# Fitting a nanobody to a mixed surface on a Rubinisphaera protein

This site poses a problem of mixed chemistry. Its strands display leucines and tyrosines beside arginines and glutamates, so a binder has to cover greasy patches without leaving nearby charges unpaired. The target is a carboxypeptidase regulatory-like domain-containing protein from Rubinisphaera, possibly just one domain of it.

Target sequence: MLWNVRGLCAVMALLWAIPGCGGGDNGPQTYQVSGLVTYAGKPVSSGRIAFLPPADAGGPSYLFELNEGRYTGEVSAGQKRVEIYGTFETGEMESDDTGEKQIPVLETLPDKYNQSSELEVTISEGNNEDVNFELE

Starting nanobody: QVQLQESGGGLVQAGGSLRLSCAASGSTTGDNEYTWYRQAPGKQREWVATMFGKYRIIYASSVEGRFTLSRDNAKNTVYLQMNSLKPEDTAVYYCNLLWRGIFYWGQGTQVTVSS

Numbering runs sequentially along each chain, with no antibody scheme. All structures and binding effects here are model predictions, and experiments might show otherwise. Each mutant is built on and compared with the baseline, meaning the best design so far.

## 1. Positions 50 and 98

With lysine in place of Thr50 and glycine in place of Leu98, the nanobody scores far below the baseline. Thr50 in CDR2 only grazes the target's Leu63, and Leu98 in CDR3 lightly touches target Ser46, Gly47 and Arg48. The mutant cannot be placed reliably. Lysine may bring an unwelcome charge near Arg48, while glycine may loosen the loop.

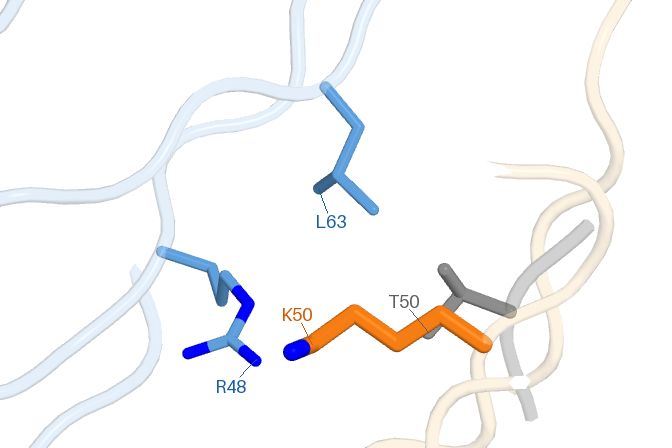
Lysine in place of Thr50 near target Arg48 and Leu63, with the old side chain gray, the new one orange and target residues blue. These views use one predicted model apiece and draw its polar contacts as dashes; only those that persist from model to model count as bonds in the text.

## 2. Positions 31 and 58

Glutamine in place of Asp31 and tryptophan in place of Ile58 decrease predicted affinity. Asp31 in CDR1 rests against target Thr108, and Ile58 in CDR2 against target Leu63. The new binding mode is uncertain, but tryptophan may be too bulky here.

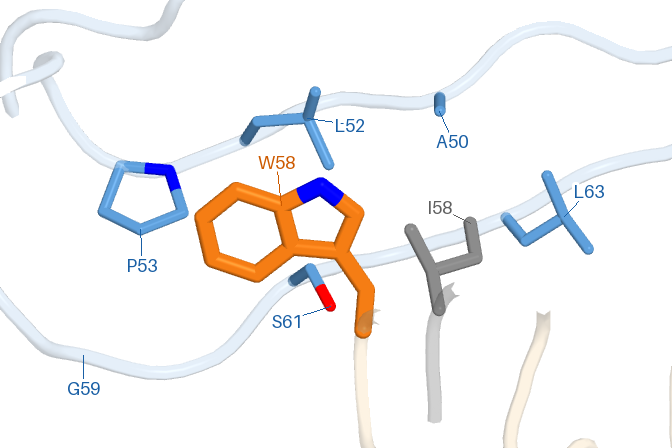
Tryptophan in place of Ile58, with target Ala50, Leu52 and Leu63.

## 3. Positions 58 and 59

The mutant with lysine in place of Ile58 and glutamine in place of Tyr59 is predicted to bind more weakly. No dependable arrangement emerges. Tyr59 only skims the target's Ser61, so my suspicion falls on lysine, which substitutes a charge for the hydrophobic contact with target Leu63.

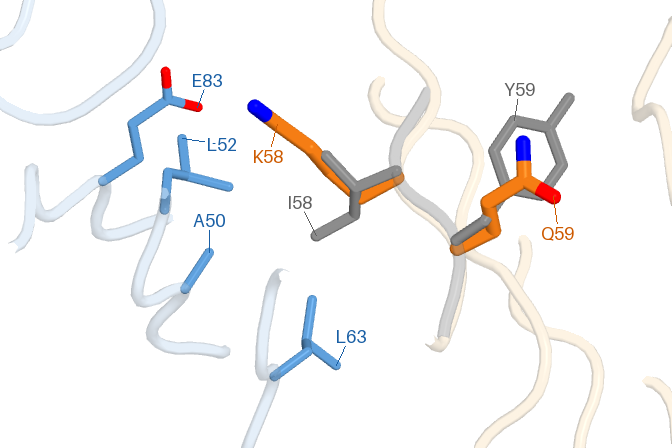
Lysine in place of Ile58 and glutamine in place of Tyr59, overlaid on the earlier pose with target Leu52, Leu63 and Glu83.

## 4. Positions 58 and 100

Valine in place of Ile58, together with asparagine in place of Arg100, scores below the baseline. Arg100 in CDR3 has just a glancing contact with target Leu106. Valine stays hydrophobic but may be too short to pack well against the target, though the mutant's geometry is too uncertain to tell.

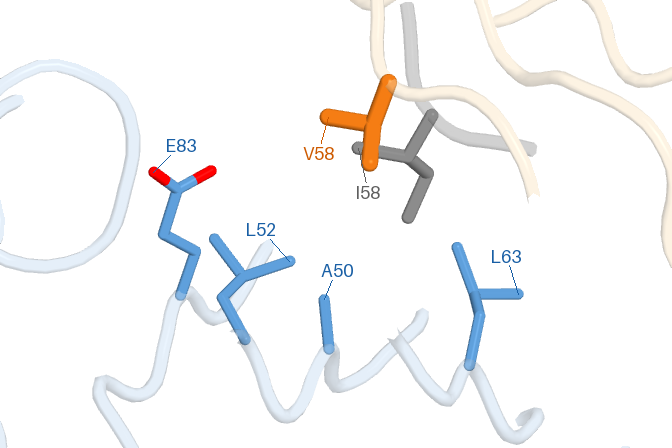
Valine in place of Ile58, with target Ala50, Leu52 and Leu63.

## 5. Positions 52 and 56

With tyrosine in place of Phe52 and glutamate in place of Arg56, predicted affinity decreases. In the baseline's CDR2, Phe52 lies against target Leu63 and Tyr85, while Arg56 forms a salt bridge with target Glu83 despite nearby Arg81. The mutant's position is unresolved, but glutamate would turn that attraction into repulsion, and tyrosine's hydroxyl may fit poorly.

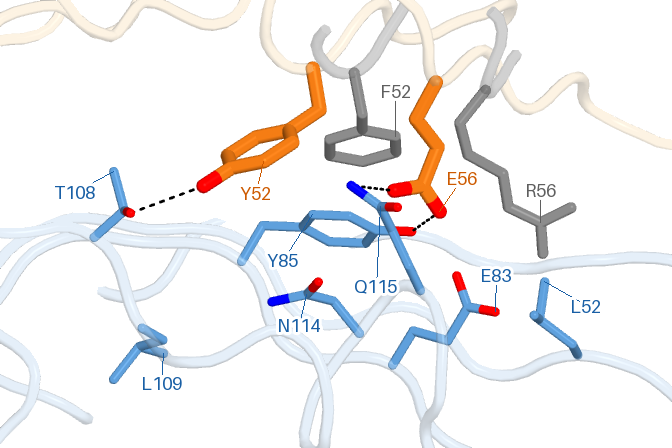
Tyrosine in place of Phe52 and glutamate in place of Arg56, with target Glu83, Tyr85 and Gln115.

## 6. Positions 35 and 101

Given arginine in place of Thr35 and valine in place of Gly101, the nanobody is predicted to bind much more weakly. Thr35 in CDR1 brushes target Arg48, and the backbone of Gly101 in CDR3 hydrogen-bonds to target Ser46. With no trustworthy complex, I can only infer that the arginines repel or that valine distorts the loop.

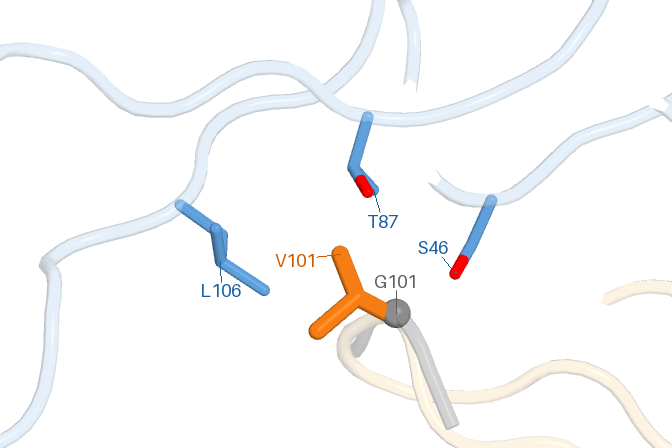
Valine in place of Gly101, overlaid on the earlier pose with target Ser46, Thr87 and Leu106.

## 7. Positions 50 and 103

Tryptophan in place of Thr50 plus leucine in place of Phe103 scores below the baseline. Phe103 in CDR3 leans on target Ser46, and Thr50 sits at the edge of target Leu63. Where the mutant binds is unclear, but tryptophan could crowd a space that threonine fits.

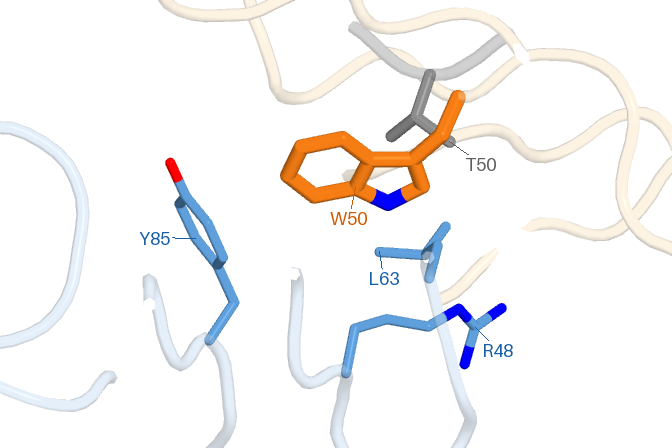
Tryptophan in place of Thr50, with target Arg48, Leu63 and Tyr85.

## 8. Positions 35 and 52

Aspartate in place of Thr35 and asparagine in place of Phe52 sharply decrease predicted affinity. No convincing complex forms. Aspartate might seem a natural partner for target Arg48, but any benefit may be outweighed by losing the ring that covers target Leu63 and Tyr85.

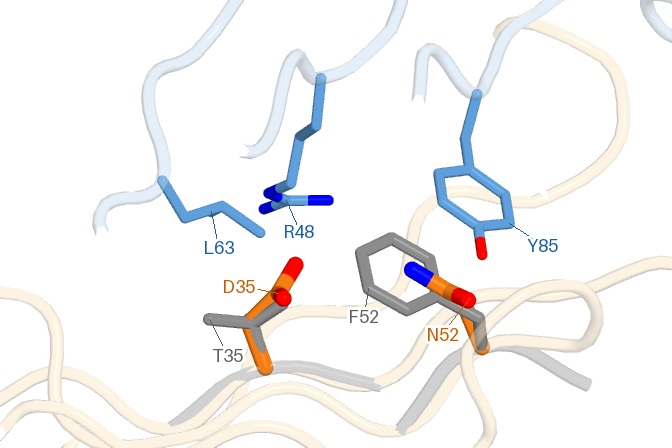
Aspartate in place of Thr35 and asparagine in place of Phe52, overlaid on the earlier pose with target Arg48, Leu63 and Tyr85.

## 9. Positions 53 and 58

With proline in place of Gly53 and leucine in place of Ile58, the nanobody scores above the baseline, and both swaps carry forward. Gly53 has no stable contact, whereas Pro53 makes a backbone hydrogen bond to target Gln115. Leu58 packs against target Leu52, where isoleucine met Leu63.

The nanobody also repositions: its Thr35 hydrogen-bonds to target Arg48, its Phe52 lies against that arginine, and its Lys54 forms a salt bridge with target Asp111. Proline may stiffen CDR2 in a useful shape while leucine suits the hydrophobic patch, but their contributions cannot be separated.

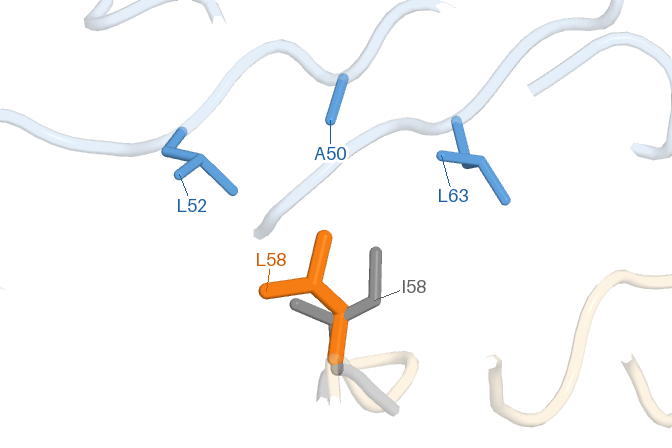
Leucine in place of Ile58, with target Ala50, Leu52 and Leu63.

## 10. Positions 52 and 96

Aspartate in place of Phe52 and methionine in place of Asn96 give a mutant predicted to bind far more weakly. The ring's packing against target Arg48, Leu63 and Tyr85 gives way to faint contacts with Arg48 and Gln115. Methionine, in CDR3, loses asparagine's hydrogen bond to Arg48 and finds no lasting partner.

As the nanobody shifts, its Glu33, Pro53 and Leu98 reach Tyr85, apparently too little compensation for the further hydrogen bonds lost to Arg48 and Gln115.

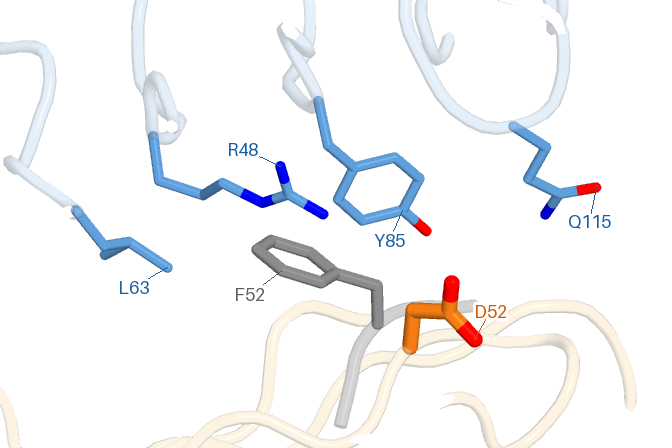
Aspartate in place of Phe52, with target Arg48, Leu63, Tyr85 and Gln115.

## 11. Positions 52 and 56

Predicted affinity decreases steeply with lysine in place of Phe52 and histidine in place of Arg56. Lysine takes over the salt bridge to target Glu83, and histidine makes no consistent contact. The binder moves, losing the links from its Pro53 and Lys54 to target Gln115 and Asp111. A relocated salt bridge seems a poor substitute for aromatic packing.

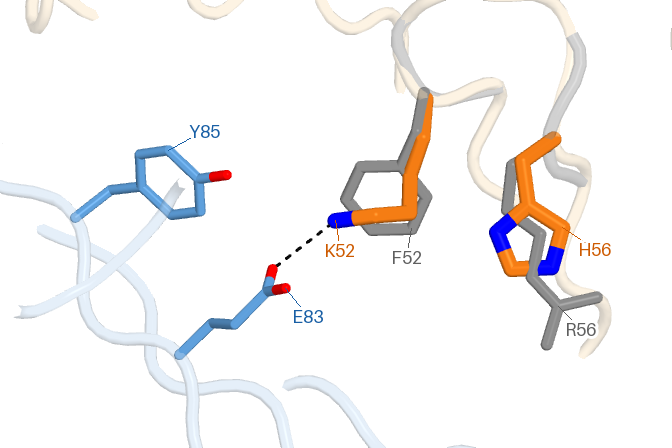
Lysine in place of Phe52 and histidine in place of Arg56 near target Glu83 and Tyr85, with the old binder overlaid on the new pose.

## 12. Positions 35 and 50

Isoleucine in place of Thr35, paired with leucine in place of Thr50, scores far below the baseline. Isoleucine cannot make threonine's hydrogen bond to target Arg48, and leucine adds bulk beside target Leu63. The model settles on no clear orientation, so crowding is only a plausible explanation.

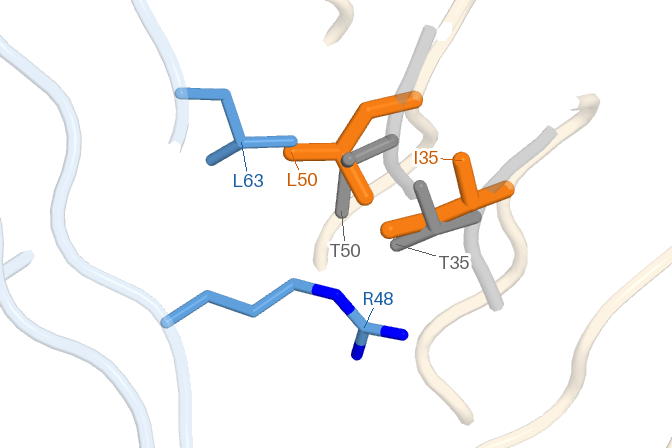
Isoleucine in place of Thr35 and leucine in place of Thr50, with target Arg48 and Leu63.

## 13. Positions 35 and 103

With tyrosine in place of Thr35 and lysine in place of Phe103, the nanobody is predicted to bind much more weakly. Tyrosine presses against target Arg48 and Leu63 without threonine's hydrogen bond. Lysine trades packing on target Ser46 and Gly47 for a salt bridge with Glu65, but brings its positive charge close to Arg48.

In the shifted complex, binder Glu33 and Tyr37 lose their polar bonds to Arg48, and Phe52 leaves Leu63. New contacts, including binder Arg56 with target Tyr85, apparently cannot offset this.

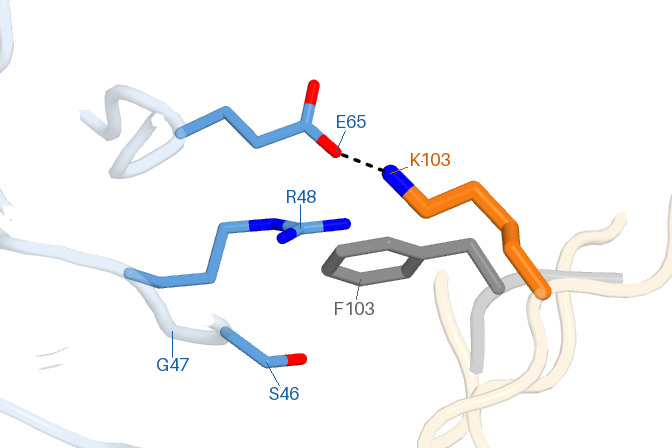
Lysine in place of Phe103, with target Ser46, Gly47, Arg48 and Glu65.

## 14. Positions 96 and 98

Arginine in place of Asn96 and threonine in place of Leu98 leave predicted affinity about unchanged, so the baseline stays. Arginine gives up the hydrogen bond to target Arg48 and puts a like charge beside it, but pairs with target Glu65. Threonine, where leucine only grazed the target, supplies its own hydrogen bond to Arg48. The binder shifts, and gains and losses seem to cancel.

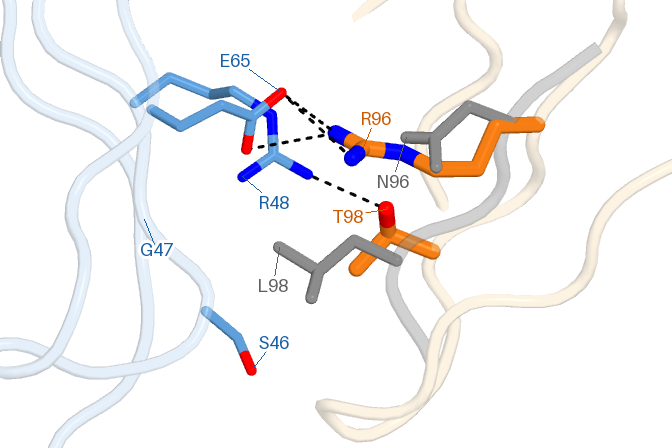
Arginine in place of Asn96 and threonine in place of Leu98, with target Ser46, Gly47, Arg48 and Glu65.

## 15. Positions 57 and 103

With lysine in place of Ile57 and aspartate in place of Phe103, predicted affinity increases, and this mutant becomes the baseline. Neither residue at CDR2 position 57 touches the target consistently. Aspartate exchanges packing on target Ser46 and Gly47 for a salt bridge with Arg48, while a shift costs binder Thr35 and Tyr37 their hydrogen bonds to that arginine.

Charge pairing is the likely benefit, consistent with the lower scores of the leucine and lysine mutants at 103, although Lys57 could contribute indirectly.

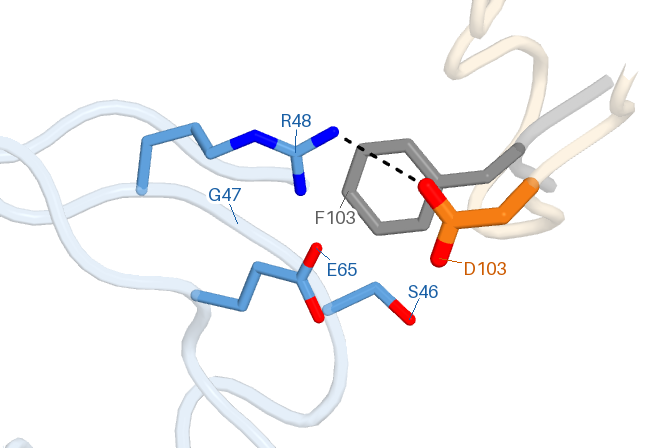
Aspartate in place of Phe103, with target Ser46, Gly47, Arg48 and Glu65.

## 16. Positions 98 and 100

Phenylalanine in place of Leu98 and glycine in place of Arg100 score roughly level with the baseline, which is kept. The ring extends leucine's packing on target Ser46 to Gly47 and Thr87. Glycine loses arginine's slight contact with target Ile103 but still skims Leu106. The broader contact brings no evident net gain.

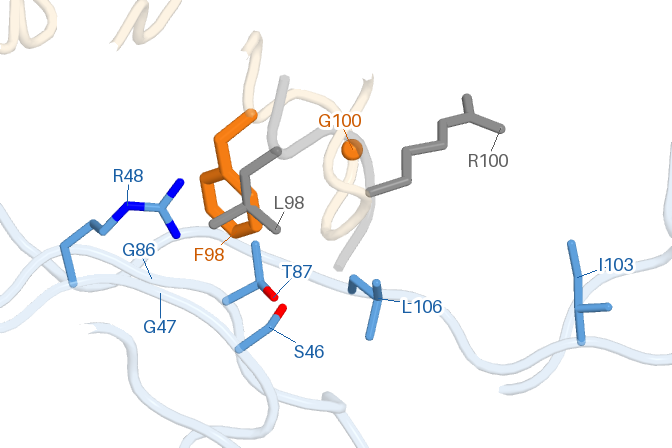
Phenylalanine in place of Leu98 and glycine in place of Arg100, with target Ser46, Gly47, Thr87, Ile103 and Leu106.

## What this target wants

The best design is mutant 15, carrying Pro53, Lys57, Leu58 and Asp103. It scores far above the starting nanobody, with moderate confidence in its modelled interface.

Final sequence: QVQLQESGGGLVQAGGSLRLSCAASGSTTGDNEYTWYRQAPGKQREWVATMFPKYRKLYASSVEGRFTLSRDNAKNTVYLQMNSLKPEDTAVYYCNLLWRGIDYWGQGTQVTVSS

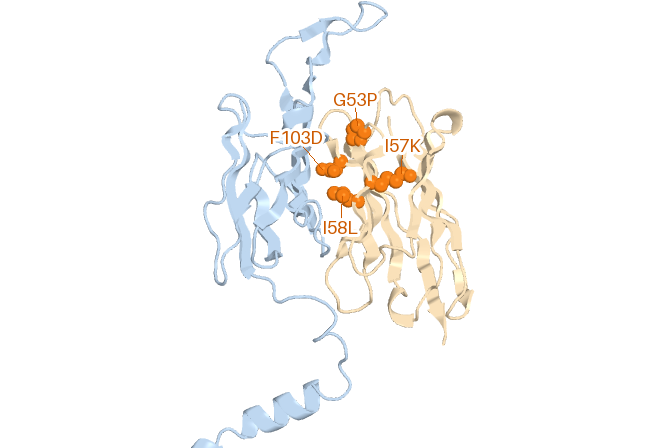
The final complex, with the target pale blue, the binder pale orange and side chains that differ from the start as orange spheres.

The predictions favor acidic and hydrogen-bonding partners around target Arg48, supplied by binder Glu33, Asp103 and Asn96. Next door, they favor hydrophobic cover: binder Phe52 over Arg48, Leu63 and Tyr85, framework Trp47 over target residues 61 to 63, and Leu58 against target Leu52.

Around that core, the binder's Arg45 and Tyr37 engage target Glu65, Arg56 pairs with Glu83, and Lys54 pairs with Asp111. The backbones of binder Pro53 and Gly101 bond to target Gln115 and Ser46. Positions 96, 98 and 100 appear to tolerate some variation.

Since every swap comes in a pair, the warnings are inferences. The predictions disfavor replacing Phe52, Arg56 or the small threonines at 35 and 50. They also argue against a bulky, shortened or charged side chain at 58, and against positive charge at 103, beside the target's Arg48.